Minibinder variants against a Planctomycetota nucleotidyltransferase domain-containing protein

The target was a nucleotidyltransferase domain-containing protein from Planctomycetota.

Target sequence, possibly a single domain: MVRALYTQDMQTFDRTTPDTVSGPQGPKPVDRQQLAAVLEPIASIDFATVFGSAAEGIVRADSDLDVAVWLANGSAGNGDLLVDIVGRIEEAFAVTCDLTVLNTAGIVLRHEALKGRILFVRPGREESFSDFYARTCADYEDLMAWRTRQLAYRGYGCPSTVS

Starting minibinder, 82 residues: MSKEEKYREIQAYLASRLPRQQEEIEDPQLNSLISSVFMELFSFVALSSDLDPDEVFEEVVKFIEKFDEFLEKNAGYKPPKN

Computed backbone of the complex, before any changes:
């Protein structure tokens, strides 16, 4: 299974120079090292990612910076902390930040956050990050299998070319 | 070591490897490929819990070595030695 997926992804990959995905007319792409440096001093953040269009190298003038964080025990409900995180990012980069708190996010949004780029994993939290990543991927596969069965059931009540 | 502990080591290996590869490669298309590949690896490991973890780990390592070779050829990536 892994070998089949591995071969397909790599066989279809066509390396494109940065100029095919490089800067639109909007703000300069956010420096990942600088973004990590803004967030690392906040001890409540166990790990963080940047995702969405900015992580893919596509920056639109009105696009939000999508940042995801996993917060230490009991911090996910701290609204002052969340405002502080967003404020630091928006001040440092002059962008609108769309902050995702992974602790309370649904499966699809957790999966989207992991498709991005990892900003940092706090030393000592590596096992927590690994468990979160693995559970999110497993839960997402379960969700997709469920959706496939629901679409087949609703769309194909009898044998046809569309099952 | 228990079967569960061995699977956690495989997950830890993948989780430690992913940020290192993303740090070395600035190309967004290659980074998207890295993310996709690792998500498929994590899914494979998660869905293989009834298999021999030593065999699963050997397959994961072989896959990562081939992926490193692919990245070297296509991006000048230097595999981590640590």

All structures and binding effects described here were computed, and none should be taken as an experimental result.

The first variant combined Gln29Ser and Phe42His in the binder's second helix. Gln29 had rested against target Phe13 and hydrogen-bonded to target Thr16, while Phe42 had packed against target Tyr133. What the pair did to predicted binding was weaken it, so the starting design remained the incumbent, the best so far. The variant could not be placed reliably on the target. A shorter side chain at 29 and a more polar ring at 42 may each have cost packing against the target's aromatic residues.

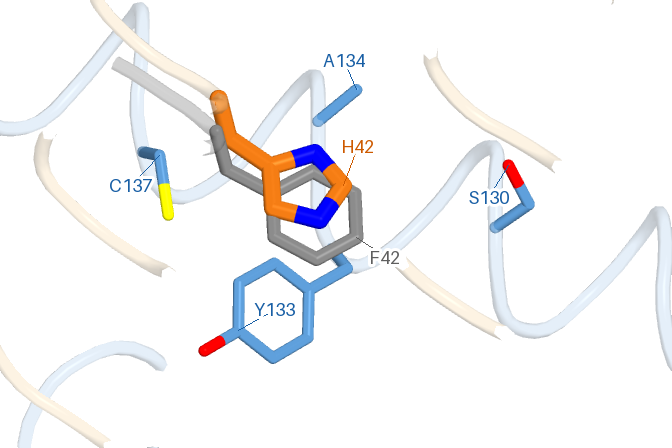
Phe42His near target Tyr133, Ala134 and Cys137, with the old side chain in gray, the new one in orange and target residues in blue. The close-ups each come from a single predicted structure, whose polar contacts are dashed; the discussion ignores those that don't recur across predictions.

Met39Tyr changed a second-helix residue that had nestled among target His111, Leu114, Lys115 and Tyr133. In this variant, the modelled bond with the target was weaker than in the incumbent, and the swap was dropped. No trustworthy bound arrangement emerged. Flexible methionine probably fitted a space that a rigid, wider ring could not.

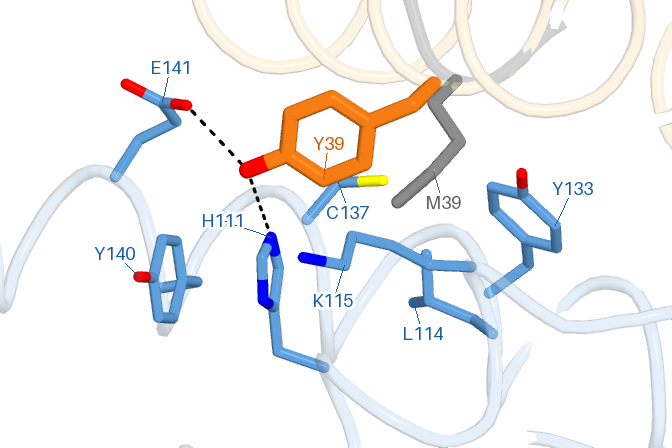
Met39Tyr among target His111, Leu114, Lys115 and Tyr133.

Asn74Glu altered a third-helix residue that had been linked to target Arg15 by a backbone hydrogen bond. The predicted effect was that binding got stronger, and the variant became the incumbent. Glu74 formed a salt bridge with that arginine, and this pairing of opposite charges plausibly explained the gain. Elsewhere, binder Phe44 replaced binder Glu40 against target Leu5, and binder Glu59 reached target Val2.

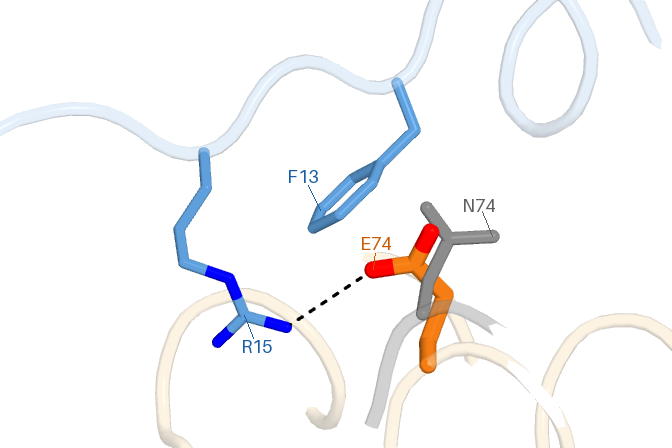
Asn74Glu beside target Phe13 and Arg15.

Leu33Phe came together with Asp52Gly. Leu33, in the second helix, had lain against target Asp9 and Phe13, whereas the loop residue Asp52 had no lasting contact. What these swaps did in the model was weaken binding, and neither was kept. The binder's position became uncertain. The larger ring may have crowded the interface, or glycine may have loosened the loop.

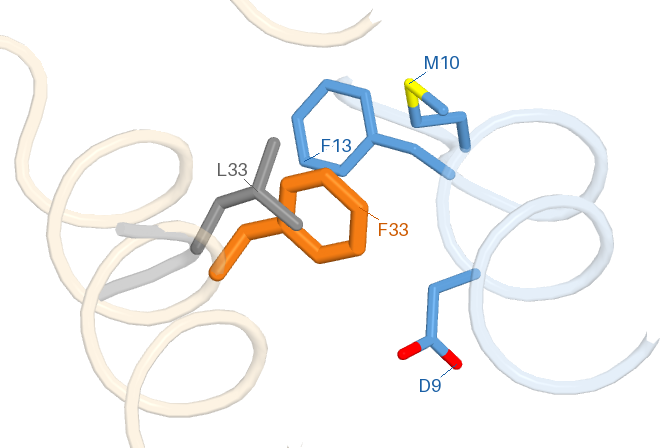
Leu33Phe with target Asp9, Met10 and Phe13.

Gln29Pro and Phe42Ile were tried as a pair. In the incumbent, Gln29 touched target Phe13, and Phe42 covered target Tyr133, Ala134 and Cys137. In this variant, predicted binding was far weaker, so the incumbent stayed. No dependable complex was obtained. Proline could have altered the start of the second helix, and isoleucine lacks phenylalanine's broad face, but the two effects could not be separated.

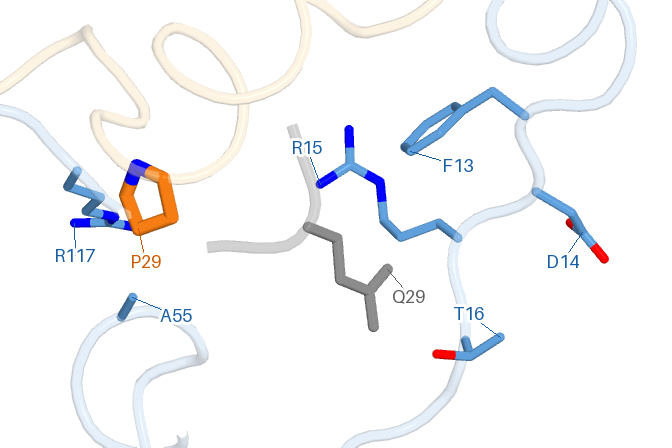
Gln29Pro, overlaid on the earlier design's pose, near target Phe13, Arg15 and Thr16.

Ala46Leu enlarged a second-helix residue that had sat against target Ala138. The expected effect was that binding got weaker, and alanine was retained. Leu46 touched the same partner and found no other, which suggested that this spot had little use for extra bulk.

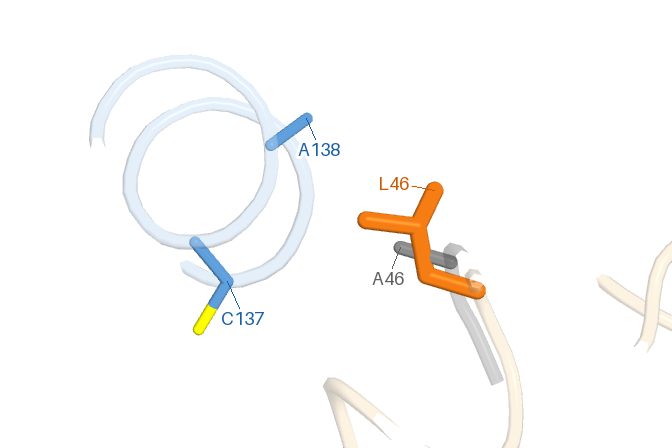
Ala46Leu next to target Cys137 and Ala138.

Arg8Gln, Leu30Lys and Glu59Ser placed a swap in each helix. Arg8 had formed a salt bridge with target Glu127, Leu30 had packed against target Phe13, and Glu59 had touched target Val2. What the set did to computed binding was weaken it greatly, and it was discarded. The model settled on no reliable placement. Removing a charge pair and putting lysine in a nonpolar contact were both possible causes, though neither was tested alone.

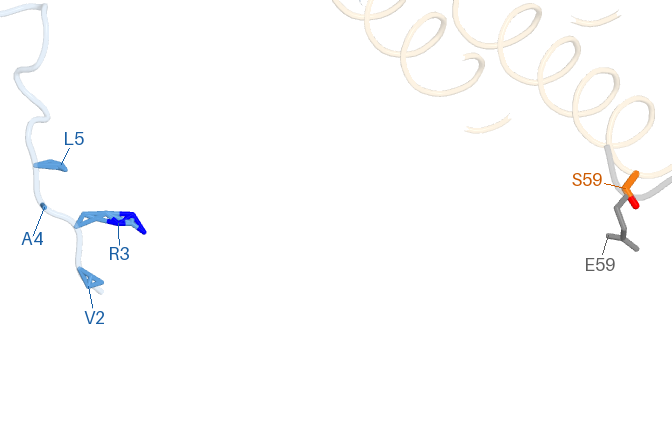
Glu59Ser near target Val2, Arg3, Ala4 and Leu5.

The next variant carried Gln11Asn, Ser43Thr and Phe67Leu, again spread over the three helices. Gln11 had made a backbone hydrogen bond with target Ser130 and touched target Ala134, Ser43 had hydrogen-bonded to and packed against target Glu141, and Phe67 had leaned on target Met10. In this variant, the predicted bond with the target was stronger than in the incumbent, and all three swaps were carried forward. Asn11 kept only the backbone hydrogen bond, Thr43 kept only the packing, and Leu67 had no persistent partner. These thinner contacts did not explain the improvement.

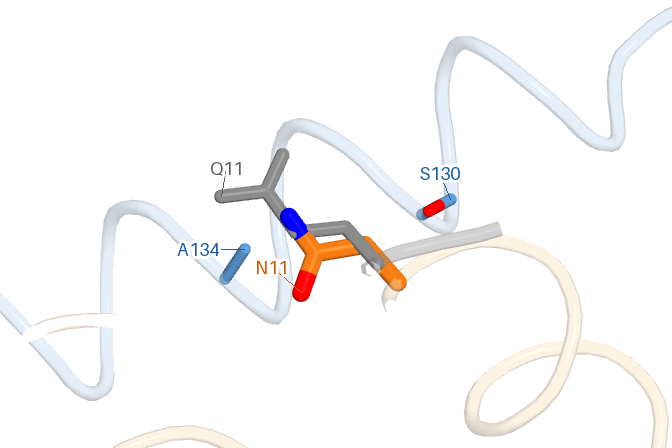
Gln11Asn beside target Ser130 and Ala134.

Val37Thr changed a second-helix residue that had only grazed target Met10. The modelled effect was that binding got much weaker, so valine stayed. Thr37 made no consistent contact, while binder Ile25 gained a backbone hydrogen bond with target Arg117. The contacts hardly accounted for so large a loss. A hydroxyl may have been costly in a sheltered, nonpolar spot.

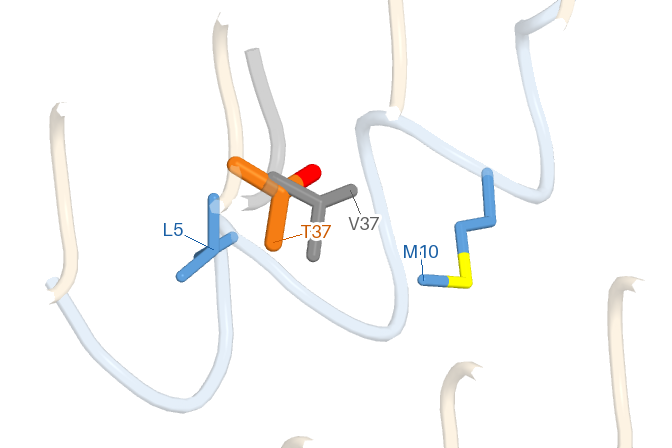
Val37Thr with target Leu5 and Met10.

Phe70Tyr added a hydroxyl to a third-helix ring that had packed against target Phe13. What this did to predicted binding was weaken it sharply, and the swap was rejected. Tyr70 no longer held steadily to the target. Binder Gln29 lost its hydrogen bond to target Thr16 and binder Phe44 left target Val2, although binder Arg8 regained its salt bridge with target Glu127 and binder Glu40 moved clear of the like-charged target Asp9. The hydroxyl probably fitted poorly into this nonpolar patch.

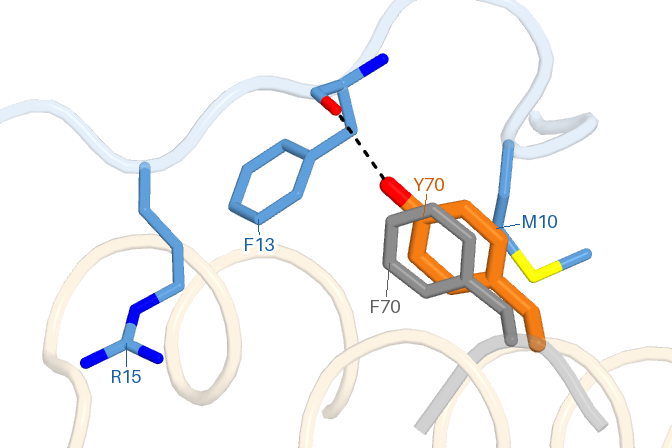
Phe70Tyr near target Met10, Phe13 and Arg15.

Ala12Gly, Leu33Ile and Phe42Gln arrived together. Ala12, in the first helix, had shared a backbone hydrogen bond with target Ser130, Leu33 had touched target Phe13, and Phe42 had lain across target Tyr133, Ala134 and Cys137. In this variant, computed binding was far weaker than in the incumbent, and none of the swaps survived. Its bound geometry was too uncertain to read. Glycine and isoleucine favor helices less than the residues they replaced, and glutamine made an aromatic contact polar, so any of them could have contributed.

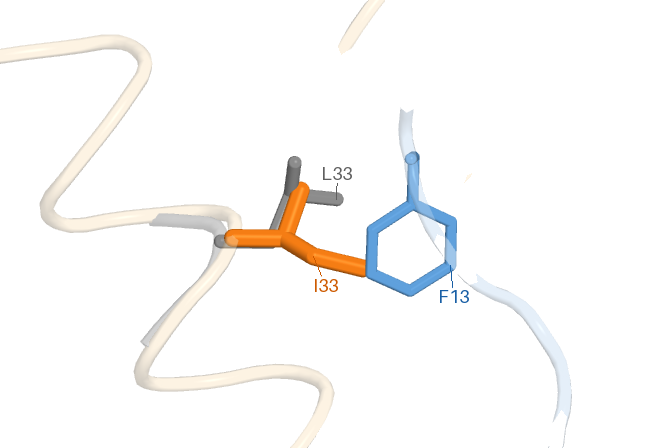
Leu33Ile, overlaid on the earlier design's pose, beside target Phe13.

Gln29Lys replaced a side chain that had hydrogen-bonded to the backbone of target Thr16. The predicted effect was that binding got much stronger, and this variant took over as incumbent. Lys29 lay along Phe13, Thr17 and Asp19 in a target loop, while binder Leu33 lost touch with target Phe13. Lysine's long chain probably followed the loop well, and its charge may have suited the nearby aspartate, although no salt bridge appeared.

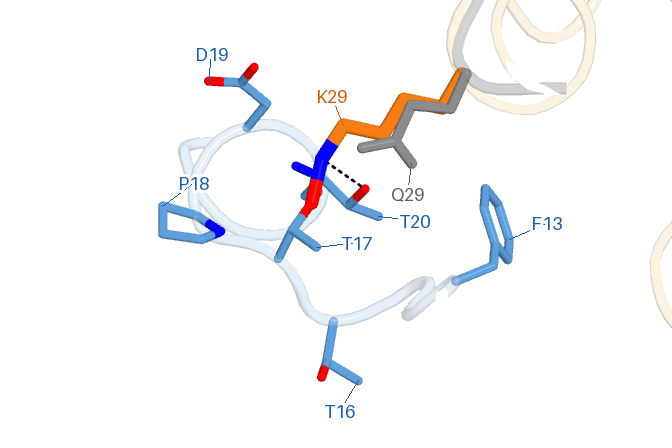
Gln29Lys with target Phe13, Thr16, Thr17 and Asp19.

Pro19Ile in the first helix was paired with Phe63Ala in the third. Pro19 had touched target Ile118, and Phe63 had spread over target Leu5, Tyr6, Thr7 and Met10. What the pair did to modelled binding was strengthen it, and both were kept. Ile19 packed against target Val121 and Phe129, while Ala63 retained only target Tyr6. Binder Leu18 also reached target Phe129, and binder Glu26 gained a salt bridge with target Arg32 and a hydrogen bond with target Gln33, but binder Leu41 and Phe44 left target Leu5. Better nonpolar packing by the first helix may have outweighed the losses, though neither swap could be credited alone.

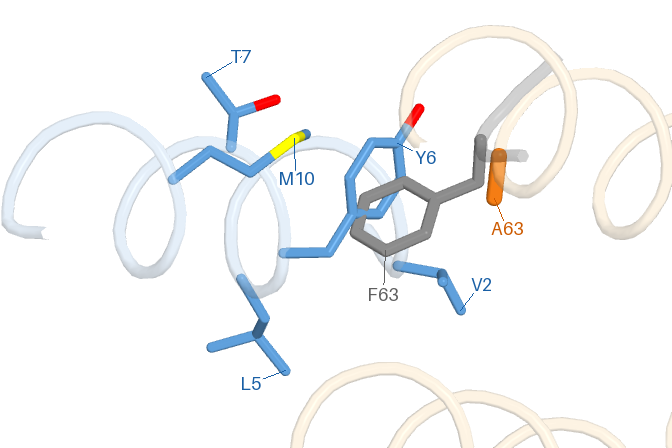
Phe63Ala near target Leu5, Tyr6, Thr7 and Met10.

Phe42Leu was combined with Ala63His. Phe42 had covered target Tyr133, Ala134 and Cys137, and Ala63 had met target Tyr6. In this variant, the expected bond with the target was far weaker, and the incumbent stood. Leu42 kept the same partners, while His63 merely brushed the tyrosine at target position 6. Binder Gln22 traded packing against target Arg117 for a backbone hydrogen bond with target Arg32, and binder Met39 traded a backbone hydrogen bond with target Tyr133 for contact with target Cys137. Leucine may have filled its site less fully, or histidine may have fitted badly; the contacts left this open.

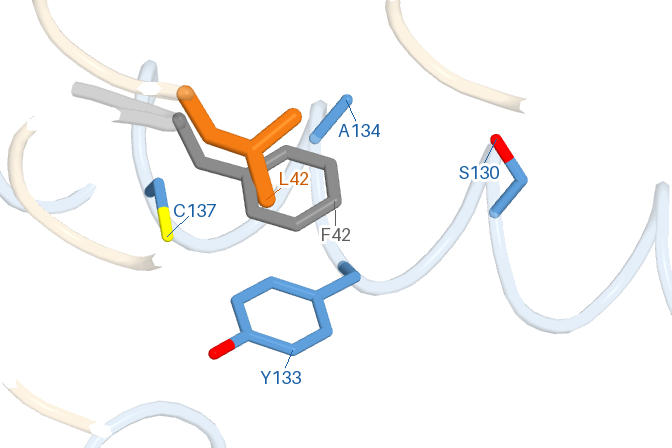
Phe42Leu among target Tyr133, Ala134 and Cys137.

Glu26Asp shortened a loop residue that had formed salt bridges with target Arg32 and Arg117, a hydrogen bond with target Gln33 and a backbone hydrogen bond with target Arg117. The predicted effect was that binding got neither clearly stronger nor weaker, so glutamate stayed. Asp26 kept the salt bridges without the hydrogen bonds, suggesting that the latter added little.

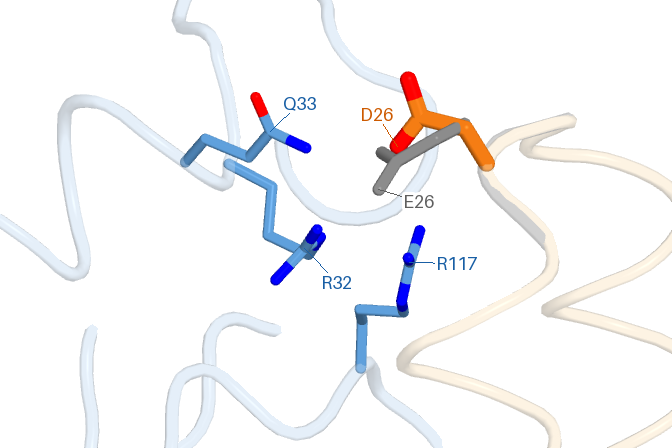
Glu26Asp with target Arg32, Gln33 and Arg117.

Glu59Lys reversed the charge of a third-helix residue that had only skimmed target Arg3. What it did to computed binding was leave it about as it was, and it was not adopted. Lys59 had no regular partner. The binder shifted, its Glu26 losing the hydrogen bond to target Gln33 and its Lys29 and Leu30 leaving target Phe13. Position 59 seemed peripheral, though it was unclear why these losses cost so little.

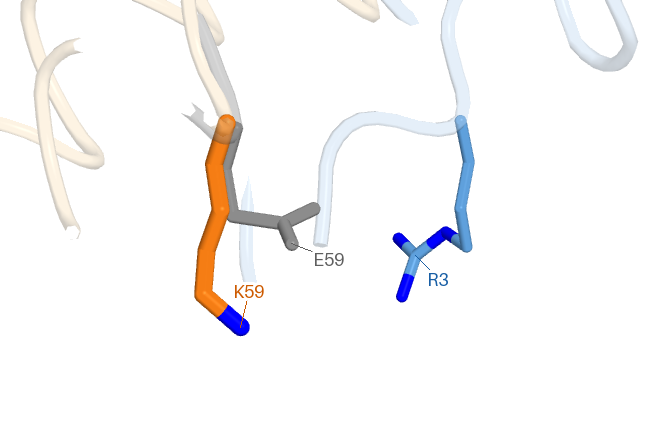
Glu59Lys near target Arg3.

Glu26Gln removed the charge from the loop residue that had engaged target Arg32, Gln33 and Arg117. In this variant, predicted binding was about as strong as in the incumbent, which was retained. Gln26 only hydrogen-bonded to target Arg32. Binder Gln22 gained a backbone hydrogen bond to that arginine, while it and binder Ile25 lost their contacts with target Arg117. The salt bridges were apparently dispensable, perhaps because water competes for such charges.

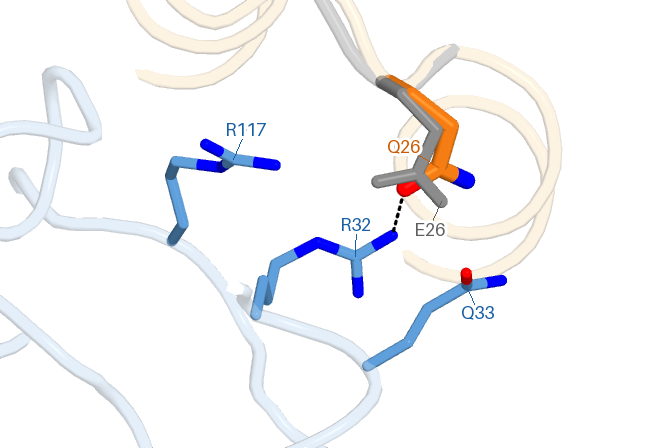
Glu26Gln beside target Arg32, Gln33 and Arg117.

The best design overall carried Gln11Asn, Pro19Ile, Gln29Lys, Ser43Thr, Phe63Ala, Phe67Leu and Asn74Glu. It was predicted to bind far better than the starting design, with a confidently modelled interface.

Final sequence: MSKEEKYREINAYLASRLIRQQEEIEDPKLNSLISSVFMELFTFVALSSDLDPDEVFEEVVKAIEKLDEFLEKEAGYKPPKN

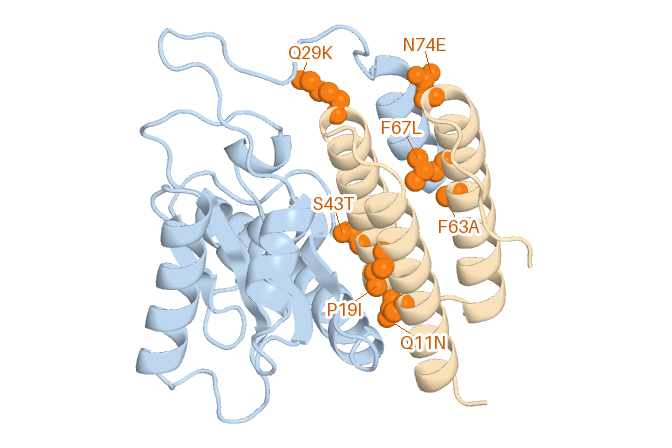
The whole final complex, with the target in pale blue, the binder in pale orange and side chains that differ from the start as orange spheres.

The predictions favored an interface built on nonpolar packing by the binder's second helix. Flexible Met39 sat among target His111, Leu114, Lys115 and Tyr133, and aromatic Phe42 covered target Tyr133, Ala134 and Cys137. Every replacement of Phe42 fared worse, although each came with other swaps. Binder Leu30, Leu33 and Phe70 gathered around target Phe13, while binder Leu18 and Ile19 covered the patch formed by target Ile118, Val121 and Phe129. Nonpolar valine was preferred at binder position 37, and small alanine at 46.

The clearest predicted gains came from a long, positive side chain at binder position 29, along the target loop from Phe13 to Asp19, and an acid at binder position 74, facing target Arg15. Binder position 26 accepted glutamate, aspartate or glutamine, position 59 accepted either charge, and positions 63 and 67 did not need aromatic rings in the combinations tried. The predictions argued against adding a hydroxyl at binder positions 37 or 70, and against extra bulk at 39 or 46.